Scientist: How does a small helical protein hold a surface where oily side chains lie among charges and exposed loop backbone? The target is a DUF2505 domain-containing protein from a Myxococcales bacterium.

Target sequence: MKVTYKHTFNTDVDTYWSKIFFDREYNERLFRDVLGFQYELLELTEEPSGVRRRRVRIEPKTEAPAIVKKLVGDSIGYTEEGTFDPTTKKWSYRITTTKMSDKISIAGVFWAEPRGDKKIERICDVDLNVKIFGVGGAIEEFIGKTTGDSYEKAHAFTNKFIAEKGL

Starting 66-residue minibinder: GKKKDKKEKVAKLLLKVIKKYMKKWDKAGPENPGPSPSGLSLILGIVAALEDPENADEIMEALKDQ

The two are predicted to dock like this:
């Protein structure tokens, strides 16, 4: 299943990548406070070429039923890893889940297009494939919807963060 | 066979749980976040049930209380 998300932010393309997307405070507040996840930065590096690599651990805060916890453990989460190409100004990423990673494929590309003075449209193309008998399509729809709802919350917070920081 | 029949029952129950969970998300407004942003962990647990049909009945019973 392929899904596209588009949101407008009150900043410019270079400010988005240099001061927002990789900013530690931005990401910690977004994931922990706005979205309610446990968030851990595992790696953030920049090569001399300007290529940036990031790896993060995300763990949702939820209480699964006892039998589910017994079968899959106390926490279920994912690792997101990606690469920012300064030539194209695109972030390409992949998500690896702690369980069923051989059946769940989530990958995407983020970029931003200028839409006038201090306005960008951030575009995210996501490819969701879940190879699970009888329910793969329903799980894809669920992931697409929850991702979309999370991006709506991120949209509101991101514009608030831009205003707070004078970006 | 019998393993396939149990797997189909769990899959049908899982579809009902996913649908119920998505309805909870639809009712969540900007001021009232969805019942859990970690619906993925619940989905992965239920999928694990599909891969282990020996526990299917216990998992199905636990999911009915959700």
């Amino acid at each position: 299943m392929k899904v596209t998300y588009k949101h407008t932010f009150n900043t410019d393309v270079d400010t988005y990548w240099s001061k927002i997307f990789f900013d530690r405070e931005y990401n910690e507040r977004l994931f922990r406070d706005v979205l309610g996840f446990q968030y851990e930065l595992l790696e953030l590096t920049e090569e001399p070429s300007g290529v940036r690599r990031r790896r993060v651990r995300i763990e949702p805060k939820t209480e699964a039923p006892a039998i589910v916890k017994k079968l899959v453990g106390d926490s279920i989460g994912y690792t997101e890893e990606g690469t920012f190409d300064p030539t194209t100004k695109k972030w390409s990423y992949r998500i690896t889940t702690t369980k069923m990673s051989d059946k769940i494929s989530i990958a995407g590309v983020f970029w931003a297009e200028p839409r006038g003075d201090k306005k960008i449209e951030r575009i995210c193309d996501v490819d969701l494939n879940v190879k699970i008998f009888g329910v793969g399509g329903a799980i894809e729809e669920f992931i697409g919807k929850t991702t979309g709802d999370s991006y709506e919350k991120a949209h509101a917070f991101t514009n608030k963060f831009i205003a707070e920081k004078g970006l | 066979g019998k393993k396939k029949d149990k797997k189909e029952k769990v899959a049908k129950l899982l579809l009902k749980v996913i649908k119920k969970y998505m309805k909870k998300w639809d009712k969540a407004g900007p001021e009232n976040p969805g019942p859990s942003p970690s619906g993925l962990s619940l989905i992965l647990g239920i999928v694990a049930a599909l891969e282990d049909p020996e526990n299917a009945d216990e998992i199905m019973e636990a999911l009915k209380d959700q």

Colleague: It must cover the hydrophobic parts without stranding polar groups. All structures and outcomes here are computed, and none is confirmed by experiment. Substituted residues are always the binder's, and the residues they touch are the target's. Each trial builds on the best design so far, the reference.

Scientist: The first trial makes K7->R, P37->Q and S41->N. K7 has no stable partner, while in helix 2, P37 meets target F37 and S41 meets I76. Which way does binding move?

Colleague: Predicted binding improves, and this becomes the reference. Q37 hydrogen-bonds to the backbone of G36 and K61, and N41 to T62. R7 stays unengaged, so the two amides probably help by pairing with the target's loops.

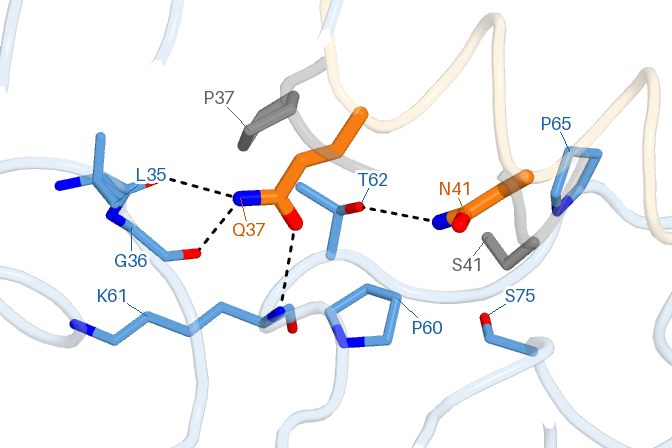
P37->Q and S41->N near target G36, K61 and T62, with old side chains gray, new ones orange and target residues blue. Only one of the repeated predictions is pictured each time, with dashes for its possible hydrogen bonds; the discussion ignores those that don't recur across predictions.

Scientist: L40 rests on F142, G45 grazes V68, V72 and I76, and V47 meets M100 and I132. Do L40->Y, G45->W and V47->M strengthen the complex?

Colleague: They weaken it in the model. Y40 reaches T146 and W45 reaches P65, but the binder shifts and those new hydrogen bonds disappear, perhaps to accommodate the rings.

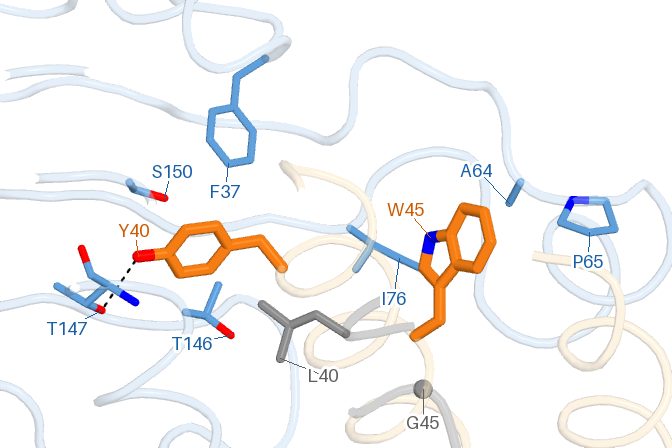
G45->W and L40->Y near target F37, P65, I76 and T146.

Scientist: W25 lies along the target helix from F142 to D149, L40 touches F142, and N41 bonds to T62. What do W25->Y, L40->H and N41->D do to the grip?

Colleague: The predicted grip weakens greatly. No reliable placement emerges, so contacts cannot identify the cause.

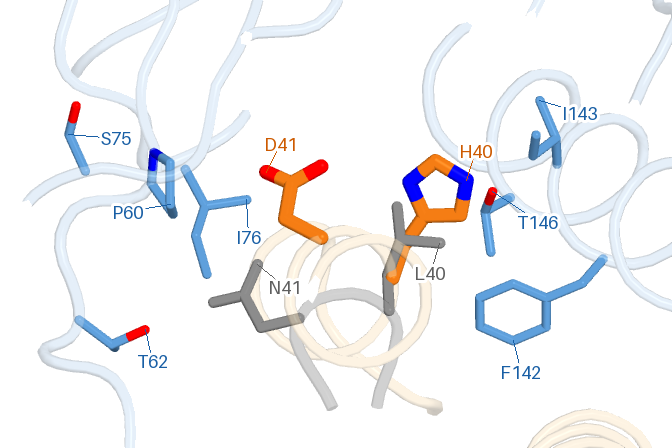
N41->D and L40->H near target T62, I76 and F142.

Scientist: L15 touches V135, and the loop residue N55 touches L71. Is L15->E with N55->L an improvement?

Colleague: No, a predicted step backward. L55 keeps L71, but E15 only brushes V135, plausibly because a carboxylate covers valine poorly.

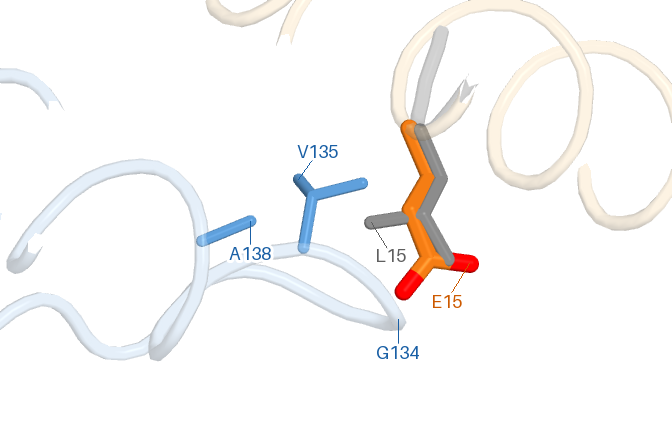
L15->E near target G134, V135 and A138.

Scientist: M22 meets E141, F142 and K145, P33 grazes K153, and I43 covers I139 and F142. Would M22->Y, P33->D and I43->R compromise the hold?

Colleague: Yes, severely in the prediction, leaving no dependable pose. Arginine against hydrophobic side chains is one suspect.

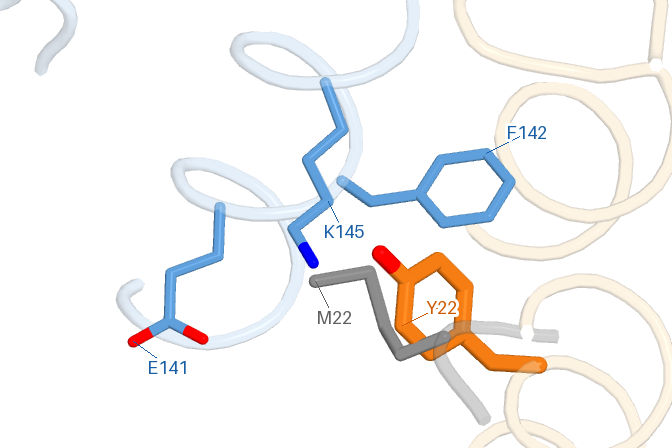
M22->Y, laid onto the earlier design's pose, near target E141, F142 and K145.

Scientist: I18 touches A138 and F142, M22 also touches F142, and Q37 bonds to loop backbone. Do I18->M, M22->Y and Q37->L favor binding?

Colleague: They are predicted to disfavor it heavily, again with an uncertain pose. Leucine cannot make glutamine's bonds, and Y22 recurs in a large setback, but neither is isolated.

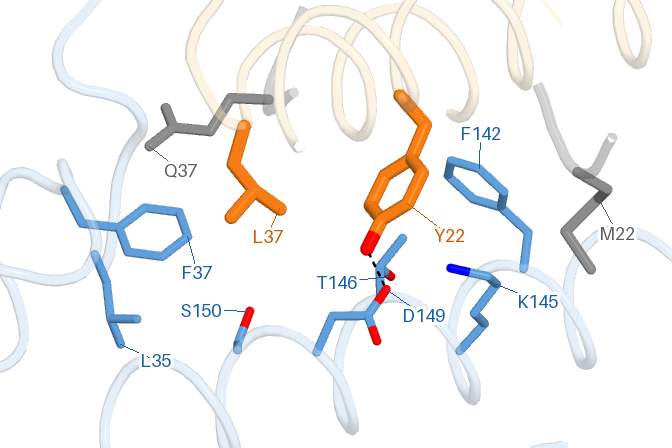
Q37->L and M22->Y near target F37, F142 and K145.

Scientist: W25->H and Q37->F replace the ring along the target helix and that backbone-bonding amide. Which direction does binding take?

Colleague: Computed binding deteriorates. The binder moves, H25 retains only T146, and binder F37 merely skims P65. Both positions seem to lose purchase.

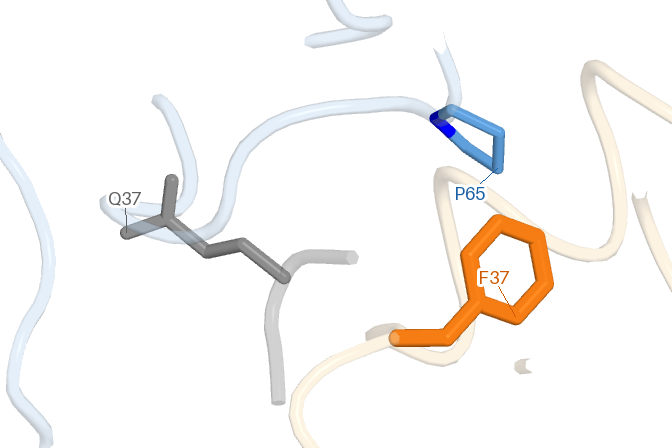
Q37->F near target P65, with the old binder laid onto the new pose.

Scientist: L42 touches P65, E51 grazes K103, and E58 in helix 3 forms a salt bridge with K70. Do L42->I, E51->Y and E58->D strengthen or weaken the complex?

Colleague: They weaken the modelled complex, whose arrangement is unreliable. The shorter aspartate might miss K70, but that is conjecture.

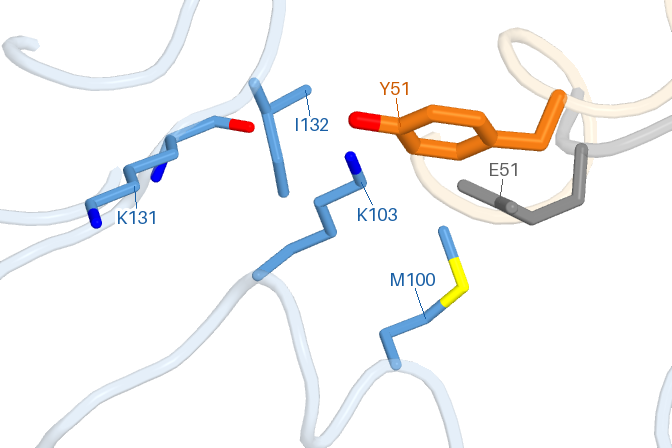
E51->Y near target M100, K103 and I132.

Scientist: Q37 bonds to G36 and K61, and V47 spans M100 and I132. How do Q37->F and V47->L affect the grip?

Colleague: It is predicted to loosen. The new phenylalanine meets target F37, but L47 misses I132 and binder N41 loses T62. Ring contact apparently cannot repay those losses.

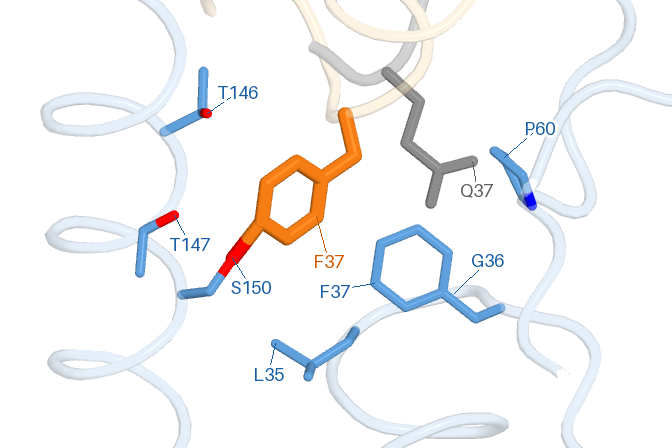
Q37->F near target G36, F37 and P60.

Scientist: G45 sits loosely by V68, V72 and I76, and I59 rests on L71. Does G45->M with I59->V beat the reference?

Colleague: Yes, a predicted improvement, and both carry forward. M45 nestles among T62, A64, V68, K69, V72 and D74 through I76, while V59 makes only glancing contact. Flexible methionine probably fills a hollow that suits rigid tryptophan less well, outweighing binder Q37's lost backbone bonds.

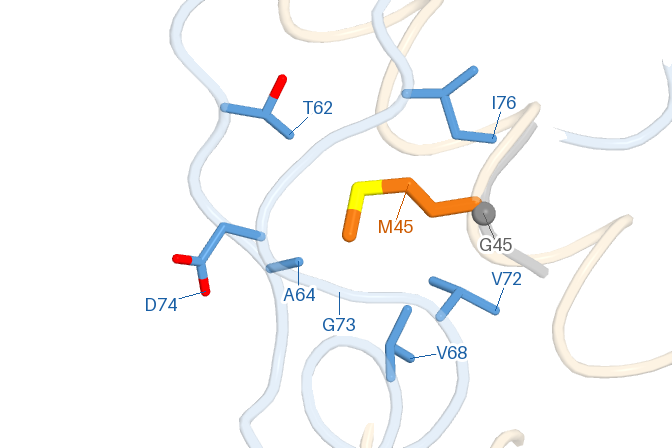
G45->M near target A64, V68, V72 and I76.

Scientist: W25 now covers F142, K145 and T146, L42 meets A64, and A48 meets V72 and M100. Would W25->A, L42->S and A48->V compromise the hold?

Colleague: Unlikely; the predicted hold tightens greatly, making this the reference. A25 keeps K145, S42 hydrogen-bonds to T62 and the backbone of E63 and A64, and V48 adds K99. Binder P30, E31 and S36 gain contacts with the target helix. Smaller side chains may permit closer seating, though credit belongs to the set.

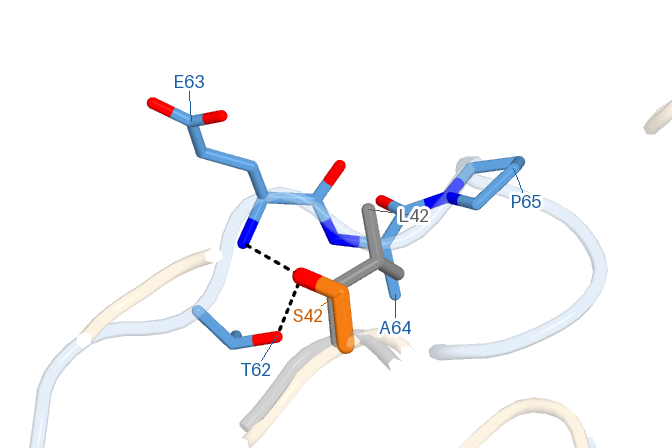
L42->S near target T62, E63, A64 and P65.

Scientist: A25 touches K145, P35 has no steady partner, and I43 covers I139 and F142. Where do A25->H, P35->K and I43->A take binding?

Colleague: Sharply downward, by prediction. H25 bonds to D149 and K35 brushes E63, but A43 loses contact. Uncovering the hydrophobic patch may hurt, as may renewed bulk at binder position 25.

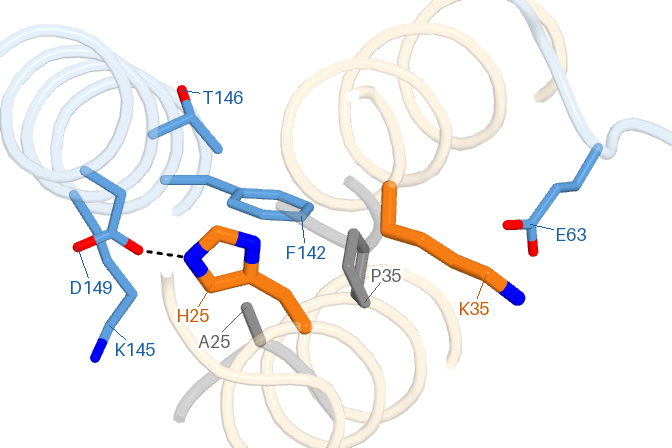
A25->H and P35->K near target E63, K145 and D149.

Scientist: P30 touches E152, and S36 hydrogen-bonds to T146 and D149. Do P30->N and S36->H strengthen the complex?

Colleague: They weaken it substantially in the model. Both keep their neighbors, but H36 makes neither bond, suggesting that the ring fits poorly where serine sat.

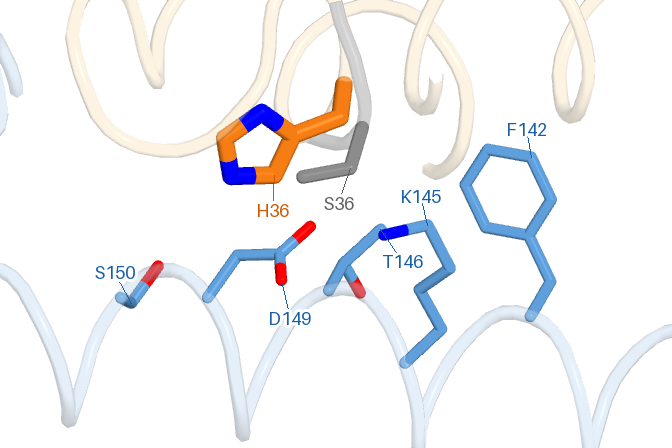
S36->H near target T146, D149 and S150.

Scientist: Q37 now bonds to S150, V47 spans M100 and I132, and A49 touches V68. What happens to the grip with Q37->H, V47->W and A49->I?

Colleague: The expected grip is far weaker, without a trustworthy pose. Crowding is possible, but there are no contacts to confirm it.

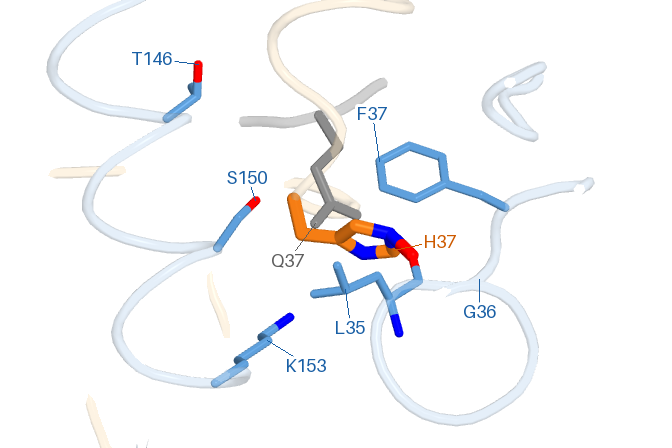
Q37->H near target F37, T146 and S150.

Scientist: N41 bonds to I76's backbone, M45 fills its hollow, and I46 touches V68. Are N41->S, M45->H and I46->V an improvement?

Colleague: No, a large predicted step backward. S41 keeps that bond and V46 recedes. H45 bonds to G73's backbone but loses A64 and K69, so polar histidine may fill the hollow poorly.

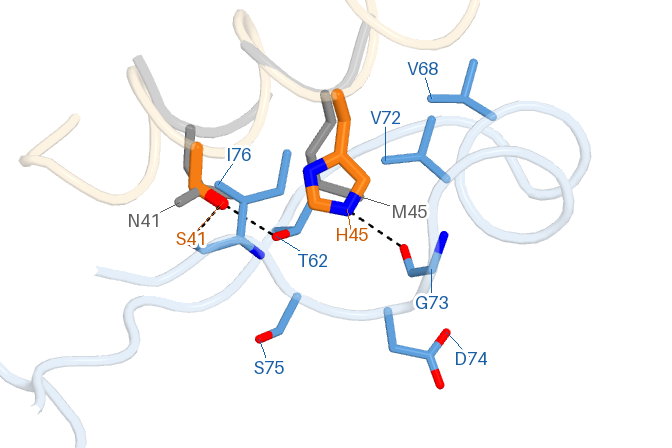
M45->H and N41->S near target T62, V68, G73 and I76.

Scientist: S38 hydrogen-bonds to E63, and V47 lies against M100 and I132. Would S38->A and V47->Y compromise the hold?

Colleague: Yes, that is the prediction. Y47 adds K103, but A38 cannot make serine's bond, and binder S36 and Q37 lose bonds too. The thinner polar network probably matters.

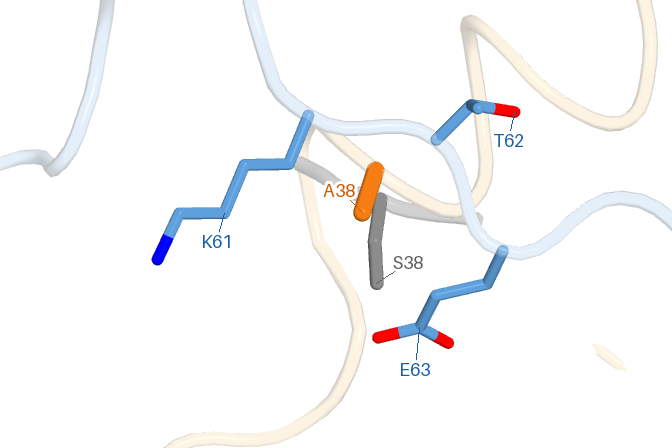
S38->A near target K61, T62 and E63.

Scientist: L40 meets F142, I143 and T146, N55 meets L71, and L63 grazes P65. Do L40->K, N55->F and L63->Y favor binding?

Colleague: They disfavor it in the model. F55 keeps L71, Y63 is unengaged, and K40 loses I143, while the binder shifts and helix 1 loses packing against target F133. Lysine's charge may suit this oily spot badly.

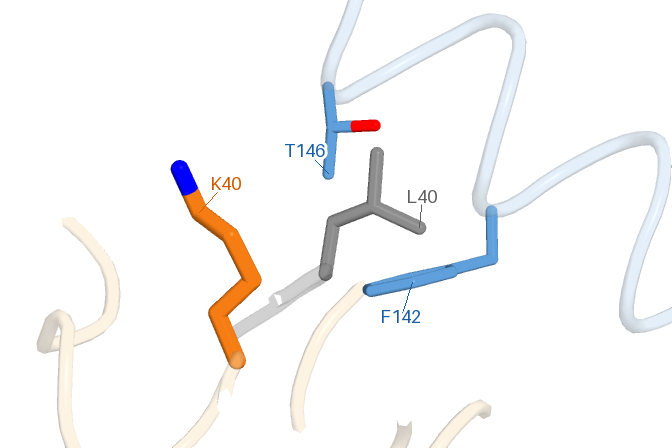
L40->K near target F142 and T146, with the old binder laid onto the new pose.

Scientist: K24 grazes E63, E31's backbone bonds to K153, and L40 sits on that same patch. How does binding change with K24->R, E31->W and L40->V?

Colleague: Predicted binding deteriorates greatly. W31 trades the bond for contact with A156, while R24 and V40 keep their partners. These contacts hardly explain so large a drop.

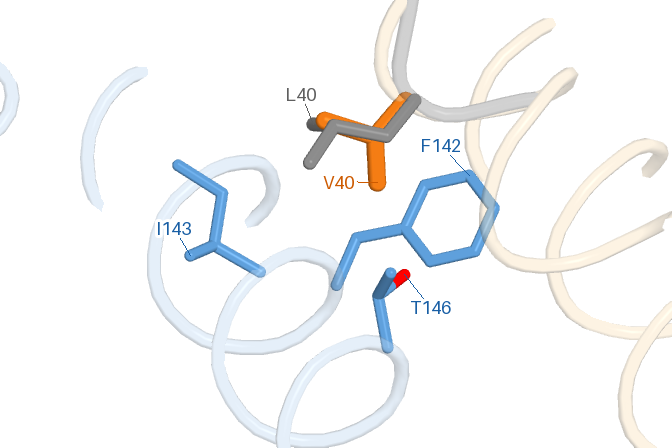
L40->V near target F142, I143 and T146.

Scientist: Y21 touches F142, S38 bonds to E63, and I46 touches V68. Do Y21->Q, S38->R and I46->S strengthen or weaken the complex?

Colleague: They strengthen the modelled complex, and all are kept. Q21 retains F142 and S46 only skims V68. R38 lies along K61 and T62 and forms a salt bridge with E63, a plausible but unisolated source of the gain.

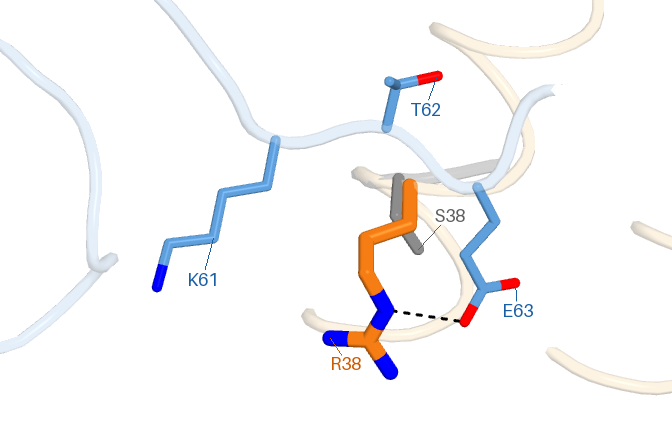
S38->R near target K61, T62 and E63.

Scientist: Which design is best overall?

Colleague: That last one, with a confidently modelled interface and far better predicted binding than the start.

Its sequence: GKKKDKREKVAKLLLKVIKKQMKKADKAGPENPGPSQRGLNSILMSVVALEDPENADEVMEALKDQ

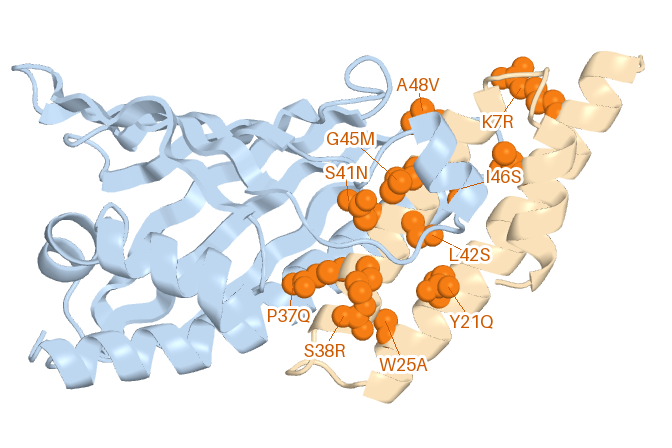
The final complex, with the target pale blue, the binder pale orange and side chains that differ from the start as orange spheres.

Scientist: What does this target want from a binder?

Colleague: The predictions favor a helix 2 with an aliphatic face: binder L40 and I43 around target F142, M45 in the hollow by V68, V72 and I76, and V47 and V48 against M100. Helix 1 adds cover over target F133, V135 and F142.

Polar partners border that face. Binder S36 and Q37 bond to target T146 and S150, while binder N41 and S42 bond to the target's loops. Binder R38, D26 and E51 pair with the opposite charges of target E63, K145 and K103.

The predictions also favor a small side chain at binder position 25. They discourage charges at 15, 40 and 43, and aromatic rings at 22, 36, 37, 45 and 47. Because the substitutions come in groups, each preference remains an inference.